# Fitting a minibinder to a nuclear transport factor 2 family protein

How can a small protein cover a surface that mixes oily side chains with charges and exposed backbone? It must bury the hydrocarbon while finding partners for the polar groups it takes from water. Here an 83-residue minibinder faces that problem on a nuclear transport factor 2 family protein from Gammaproteobacteria. All structures and binding effects are model predictions, not experimental findings.

Target: MKPVRIIMIAALLAAAATSAADPGKTSPSRSEKAELTALVEAWIDAEVVDDREALEQILDEAFVSTFASGKTLDRTAYIDFIISQDIPPFTVTNDFMALHGDTAVVIDVSESGKTKFTWIAKRVHGQWKVLAQTFTSVQTP

Starting binder: QRPPFRFKLTRARLKKFKKLKKKFRNGNGEERILYRFLSFLLNFAAVSDDDDDVDVNDVFEFFAARSGFSESQLPKFLKLLSQ

A model of the two together, with the target as the first chain:
């Protein structure tokens, strides 16, 4: 509970209000959760239908994806990898979502529960774009 | 726990994996899954900046999340790749 930090009235100015970071806020609003959920659903759909243009709109130009070995693909390599193969429809379930100003940290889980996807998005001019993704195996004792 | 599995993607291995992929191209069930996994593996190697040392776990985690690949099939597949 952080009452002093919540008094940031500067967010009431037209432009500054929408862009002002609330240092204590980490829980997404209902609308922010809906936007980020829609973003990952659009991302998955673009992967399934091999839509390069959609992927380029969803993934920031500086996007990177890091894999289990530490190997990294940039946006171009990641998209080329995705569209070179037939990905069947799939879904994910949200495990974690937090906002830090205009930056979102999201963790989703695969249908099997065996893989977690951590991804980071930024909001620029009211539009979310994905900056980074990493995969982690869920290990069972 | 998945065993670590790394290999250098030599020209000989590349030729072997492409031959295996062709063998399974028209397969059903398990053979179709292996075809798609081999495709993911070869495509991942092709887009990597430095692809001499491929870690199968990089591909497996991505592939398992996006397909019906069963973890029980992984030991059989790893054995095939290591031959």
């Amino acid at each position: 509970m952080k009452p002093v930090r919540i008094i940031m009235i500067a967010a009431l100015l037209a432009a500054a209000a929408t862009s002002a970071a609330d240092p204590g806020k980490t829980s997404p609003s209902r609308s922010e959760k809906a936007e980020l959920t829609a973003l990952v659903e659009a991302w998955i759909d673009a992967e399934v239908v091999d839509d390069r243009e959609a992927l380029e709109q969803i993934l920031d130009e500086a996007f990177v994806s890091t894999f289990a070995s530490g190997k990294t693909l940039d946006r171009t390599a990641y998209i080329d990898f995705i569209i070179s193969q037939d990905i069947p429809p799939f879904t994910v379930t949200n495990d974690f979502m937090a906002l830090h100003g205009d930056t979102a940290v999201v963790i989703d889980v695969s249908e099997s529960g065996k893989t977690k996807f951590t991804w980071i998005a930024k909001r620029v001019h009211g539009q979310w774009k994905v900056l980074a993704q990493t995969f982690t195996s869920v290990q069972t004792p | 726990q998945r065993p670590p599995f790394r290999f250098k993607l030599t020209r000989a291995r590349l030729k072997k994996f492409k031959k295996l992929k062709k063998k399974f191209r028209n397969g059903n069930g398990e053979e179709r899954i292996l075809y798609r996994f081999l495709s993911f593996l070869l495509n991942f190697a092709a887009v990597s900046d430095d692809d001499d040392d491929v870690d199968v776990n990089d591909v497996f985690e991505f592939f398992a999340a996006r397909s019906g690949f069963s973890e029980s099939q992984l030991p059989k597949f790893l054995k095939l790749l290591s031959q």

Each step makes substitutions in the working design, the best binder so far, and is judged against it.

## D58N/S67G

What if helix 3 loses an acid and a loop gains glycine? Binder D58 contacts target F67 and hydrogen-bonds to S69 and the A68 and S69 backbone; binder S67 grazes target P88.

Predicted affinity falls sharply, and no reliable binding arrangement emerges. The backbone may need a carboxylate partner, though neither substitution is tested alone.

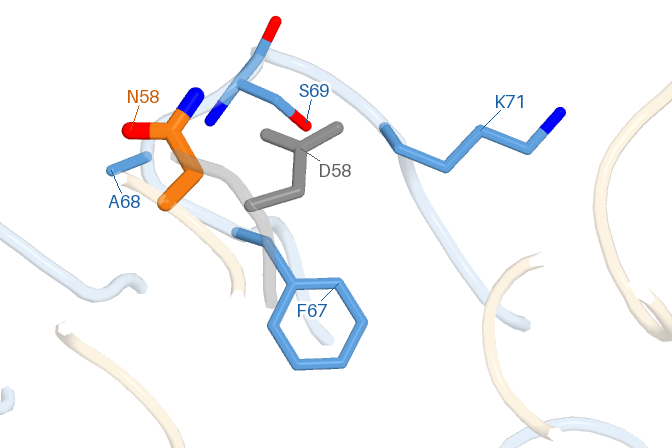
D58N, with the old side chain gray, the new one orange, and target F67, A68, S69 and K71 blue. Each close-up shows one of several predicted models, with close polar atoms joined by dashes; the discussion ignores those that don't recur across predictions.

## D55S

Can serine replace loop residue D55, which rests against target S69?

The substitution is predicted to impair binding. Serine hardly reaches S69, and binder E61 loses its bond to the target S137 backbone, so aspartate may help position this region.

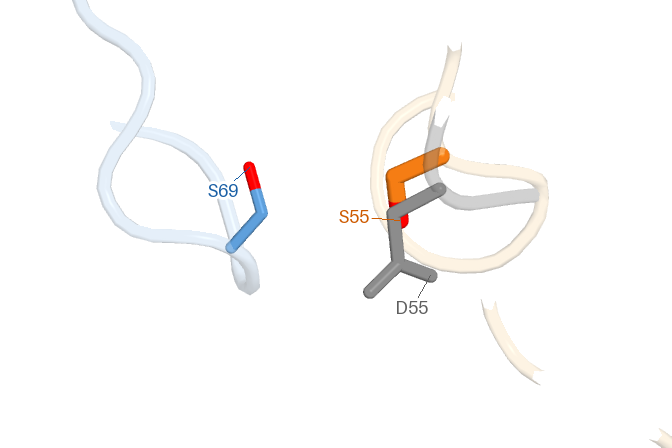
D55S beside target S69.

## Q1V/D58K

What about reversing D58's charge beside target A68 and S69, while replacing terminal Q1, which skims target Q139?

Predicted binding weakens greatly, leaving no dependable model of the complex. Lysine cannot accept aspartate's hydrogen bonds, a plausible cause, although Q1V may contribute.

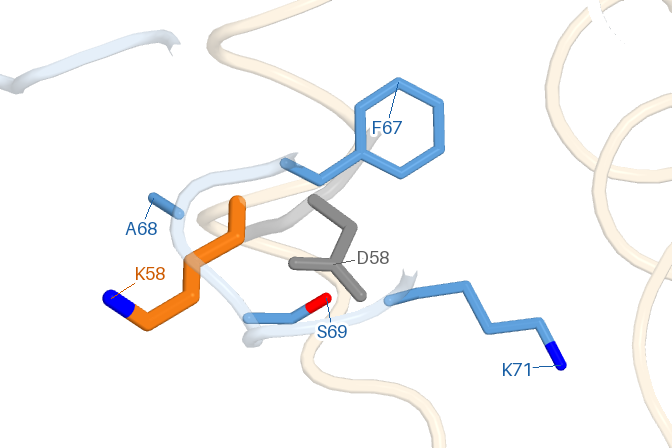
D58K with target F67, A68, S69 and K71.

## F44Y

What does a hydroxyl do to F44, the helix 2 ring lying against target F67, K71, L73 and F81?

Predicted affinity rises, and F44Y enters the working design. Tyrosine keeps the same neighbors. Its polar tip may suit a partly exposed position, but no new hydrogen bond explains the gain.

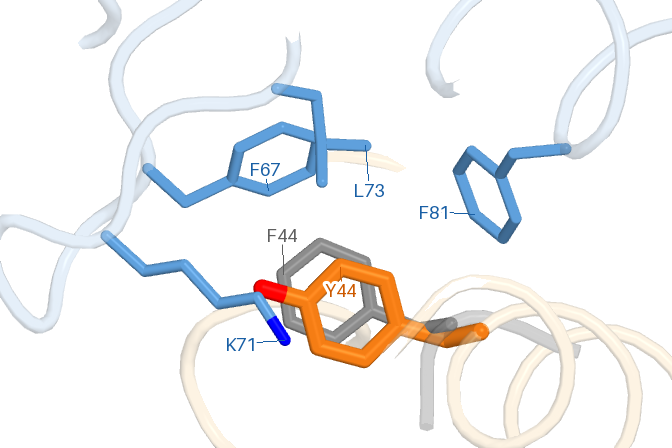
F44Y among target F67, K71, L73 and F81.

## N43G/A65G

What happens when helices 2 and 3 each gain a glycine? Binder N43 touches target F81 and hydrogen-bonds to S84 and Q85; binder A65 meets target T115.

The pair is predicted to strengthen binding and is carried forward with F44Y. Both glycines make only faint contact, but binder R32, Y35 and R36 gain interactions with target D86. Removing bulk may let the helices settle differently, though the credit cannot be divided.

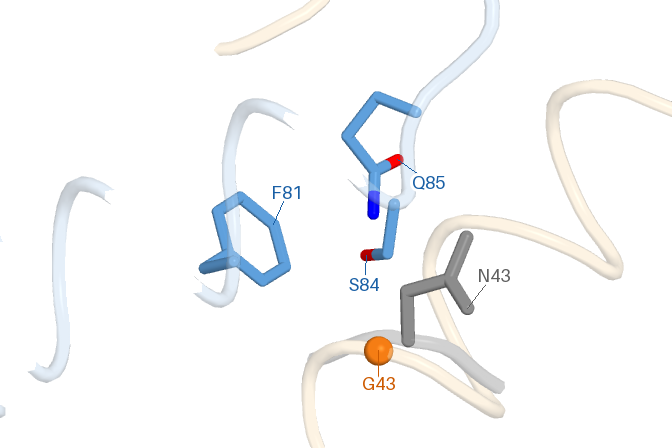
N43G near target F81, S84 and Q85.

## L14I/F62N

Can an amide replace the helix 3 ring nestled against target F81, I82, Q85 and I87? The accompanying change is at L14 in helix 1, which has no lasting target contact.

Predicted affinity falls steeply. Binder I14 stays off the interface, and N62 retains only target F81, probably leaving the hydrophobic patch poorly covered.

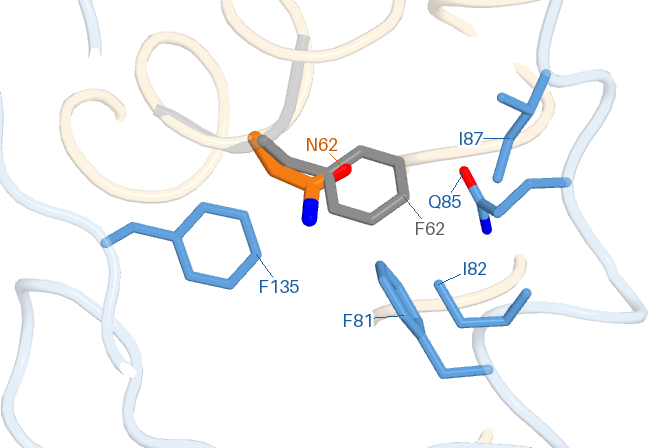
F62N with target F81, I82, Q85, I87 and F135.

## F62N

What if F62 is replaced on that patch while binder L14 stays?

This alone is predicted to weaken binding greatly. Asparagine touches target F67 and F135 instead of the ring's partners. The loss needs no help from L14I and likely reflects the missing nonpolar bulk.

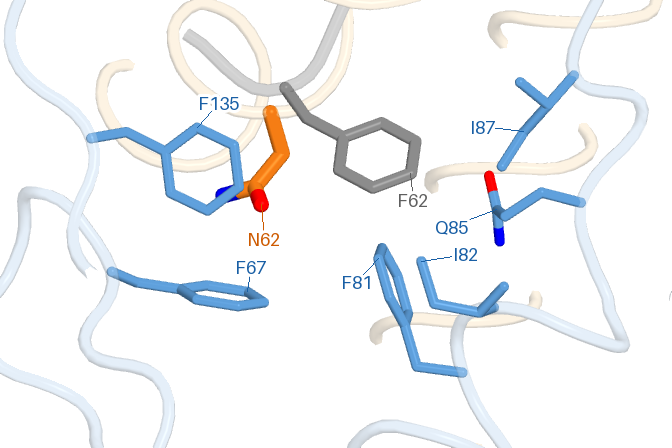
F62N amid target F67, F81, I82, Q85, I87 and F135.

## R36F

Can phenylalanine stand in for R36 of helix 2? The arginine contacts target P88 and holds D86 through a salt bridge and a backbone hydrogen bond.

Predicted binding is severely impaired. The ring still meets D86 and P88 but forms neither bond, and binder R32 also loses its bridge to D86. Contact alone appears insufficient here.

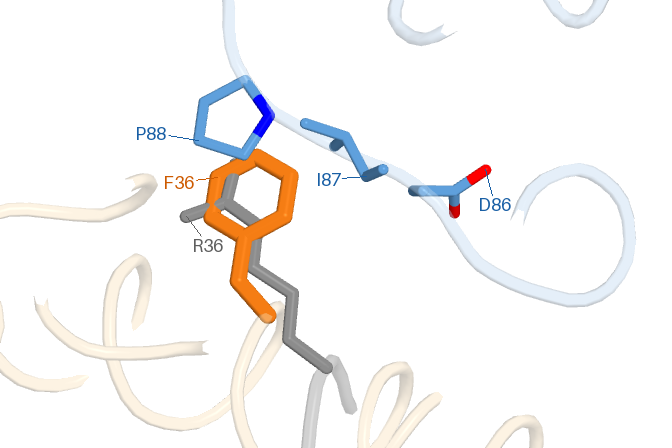
R36F against target D86, I87 and P88.

## F40A/F62N

What follows from removing two rings together? F40 in helix 2 touches target F81 and bonds through its backbone to Q85, while binder F62 covers the patch around target I82.

Predicted affinity falls, though less than with F62N alone. Binder A40 meets target Q85, and N62 keeps only target F81. Binder Y44 gains contact with target L73 and F81, perhaps partly compensating.

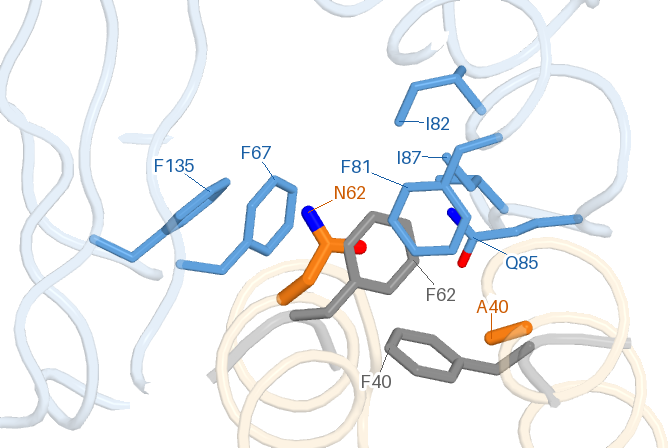
F40A/F62N with target F67, F81, I82, Q85, I87 and F135.

## F63K

How does lysine fare in place of F63, a helix 3 residue that only brushes target Q85?

It is predicted to impair binding heavily. Lysine's contact is equally faint, but binder F62 loses touch with target I87. F63 may support the fold that positions its neighbor.

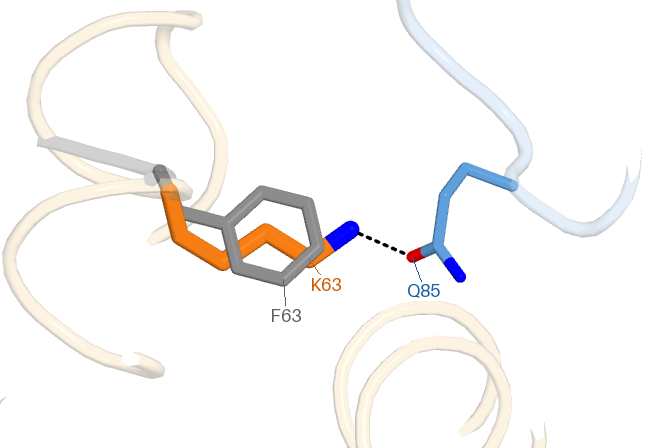
F63K near target Q85.

## S39K/S48T

What if two serines grow? S39 in helix 2 bonds through its backbone to target Q85, and loop residue S48 hydrogen-bonds to target K71.

Together they are predicted to weaken binding. K39 keeps the backbone bond, while T48 touches K71 without bonding. Binder R32, Y35 and R36 lose interactions with target D86, possibly because another positive charge crowds them.

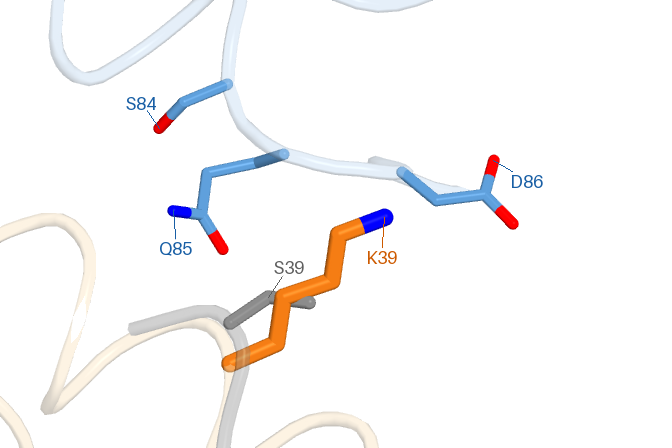
S39K beside target S84, Q85 and D86.

## K21M

Does it matter if K21 in helix 1, just within reach of target S84, becomes neutral?

Predicted affinity falls. Methionine finds no persistent partner, and binder R32, Y35 and R36 lose contacts with target D86. The lysine may help attract that acidic loop from a distance.

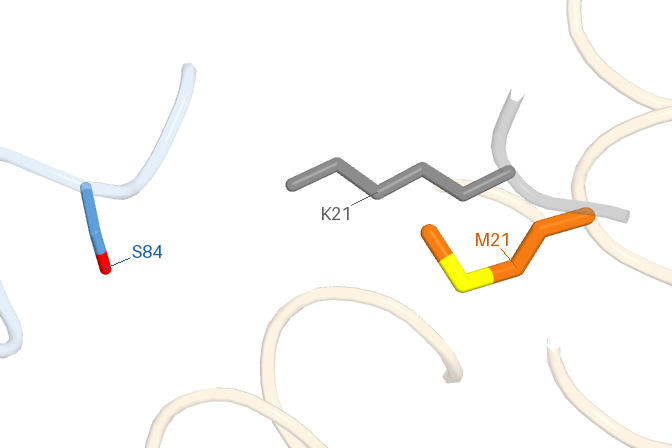
K21M near target S84.

## K16R/R36F

What if replacing R36, the partner of target D86 and P88, comes with arginine at K16, a helix 1 position off the interface?

The combination is predicted to impair binding, though less than R36F alone. R16 makes no stable contact, and F36 touches D86 and P88 without bonding. A new salt bridge from binder K21 to D86 may soften the loss.

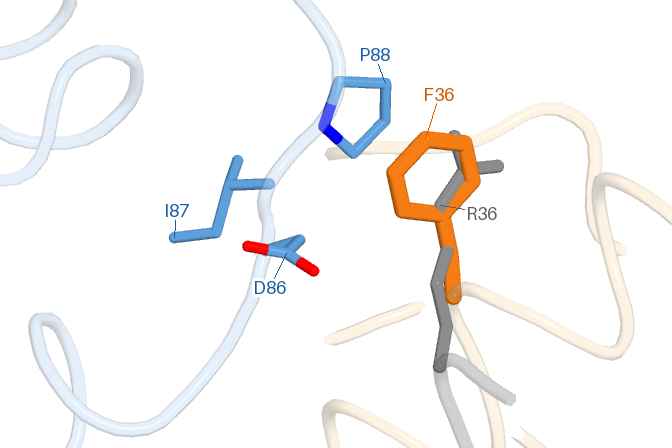
R36F with target D86, I87 and P88.

## R32N

Can a shorter, neutral side chain replace R32, which forms a salt bridge from helix 2 to target D86?

Predicted affinity falls a long way. Asparagine loses hold of the target, and binder Y35 and R36 sit less closely against D86. Arginine's reach and charge probably secure this cluster.

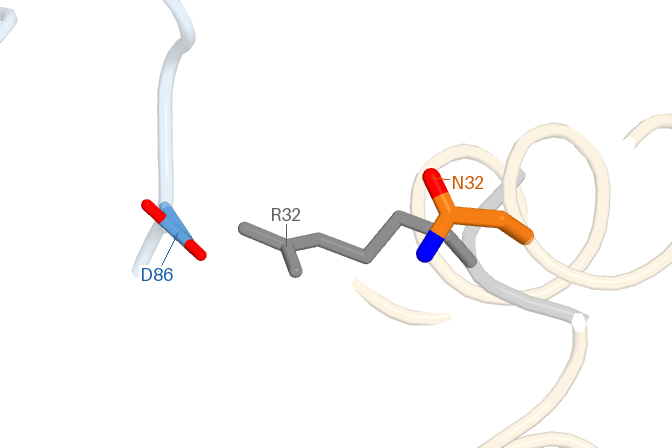
R32N and target D86.

## R36F/S39K

What if helix 2's positive charge moves from R36, at target D86, to position 39, whose backbone bonds to target Q85?

The move is predicted to weaken binding substantially. Binder K39 touches target Q85 and D86 and bonds to the S84 backbone; F36 also meets D86. Neither forms a salt bridge, suggesting that the placement of the charge matters.

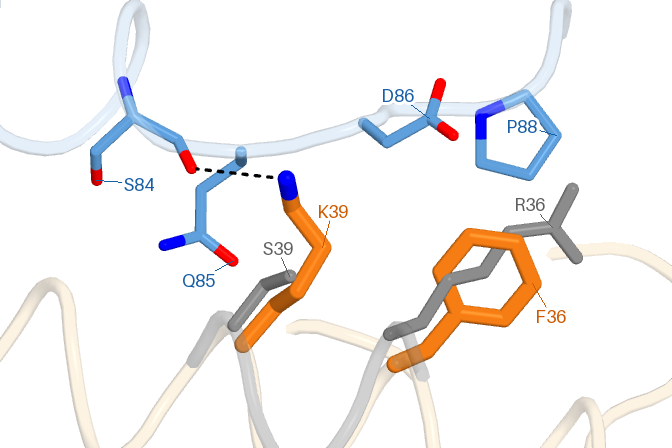
R36F/S39K with target S84, Q85, D86 and P88.

## V47A/E61I

What comes of trimming helix 2 and making helix 3 oilier? Binder V47 contacts target L73, A77 and F81; binder E61 touches target A68 and hydrogen-bonds to S137.

Predicted affinity is essentially unchanged, and the pair is not kept. A47 retains only target L73, while I61 lies against target A68, F135, T136 and S137 and bonds through its backbone to T115. Gains and losses may cancel.

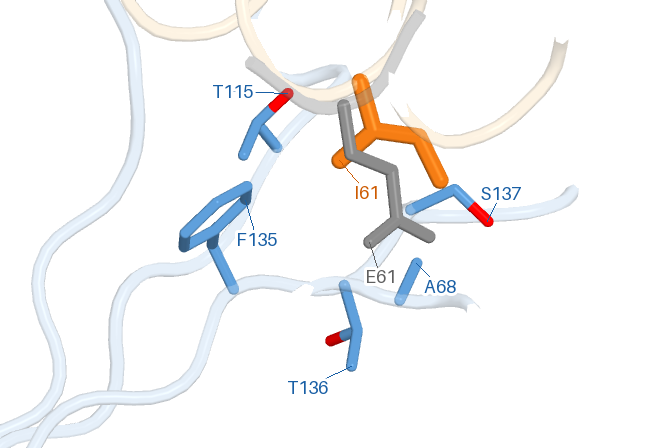
E61I among target A68, T115, F135, T136 and S137.

## F62W

How does a larger ring do at F62, against target F81, I82, Q85 and I87?

Predicted binding holds about level, so phenylalanine stays. Tryptophan keeps those partners and adds target F135. The patch seems to accept extra aromatic bulk without rewarding it.

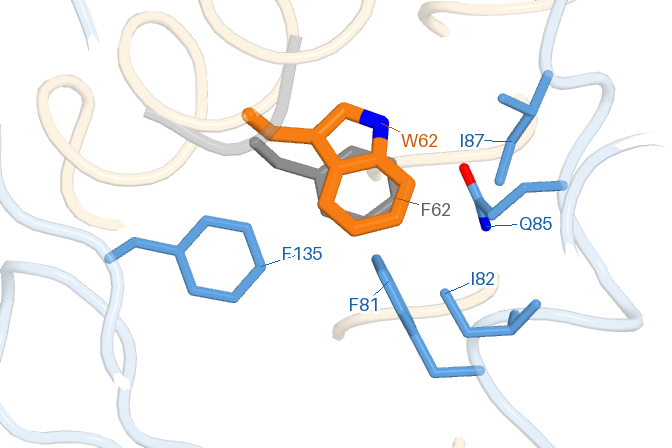
F62W with target F81, I82, Q85, I87 and F135.

## What does this target want from a binder?

The best design carries N43G/F44Y/A65G. Its predicted binding is far better than the starting binder's, with moderate confidence in the modelled interface.

Final binder: QRPPFRFKLTRARLKKFKKLKKKFRNGNGEERILYRFLSFLLGYAAVSDDDDDVDVNDVFEFFAGRSGFSESQLPKFLKLLSQ

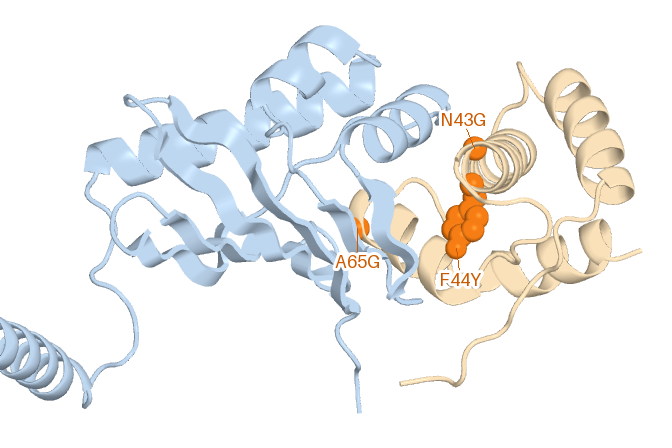
The final complex, with the target pale blue, the binder pale orange and the substitutions N43G/F44Y/A65G as orange spheres.

The predictions favor an aromatic ring at binder position 62 over target F81, I82 and I87, and tyrosine at 44 beside target F67 and K71. Around these, they favor arginines at 32 and 36 facing target D86, aspartates at 55 and probably 58 facing the target S69 loop, and glycines at 43 and 65, tested only as a pair. Binder positions 47 and 61 tolerate a joint change.

They disfavor a small polar residue at 62, the removal of either arginine, and lysine at 63 or methionine at 21, positions that appear to matter despite little direct contact.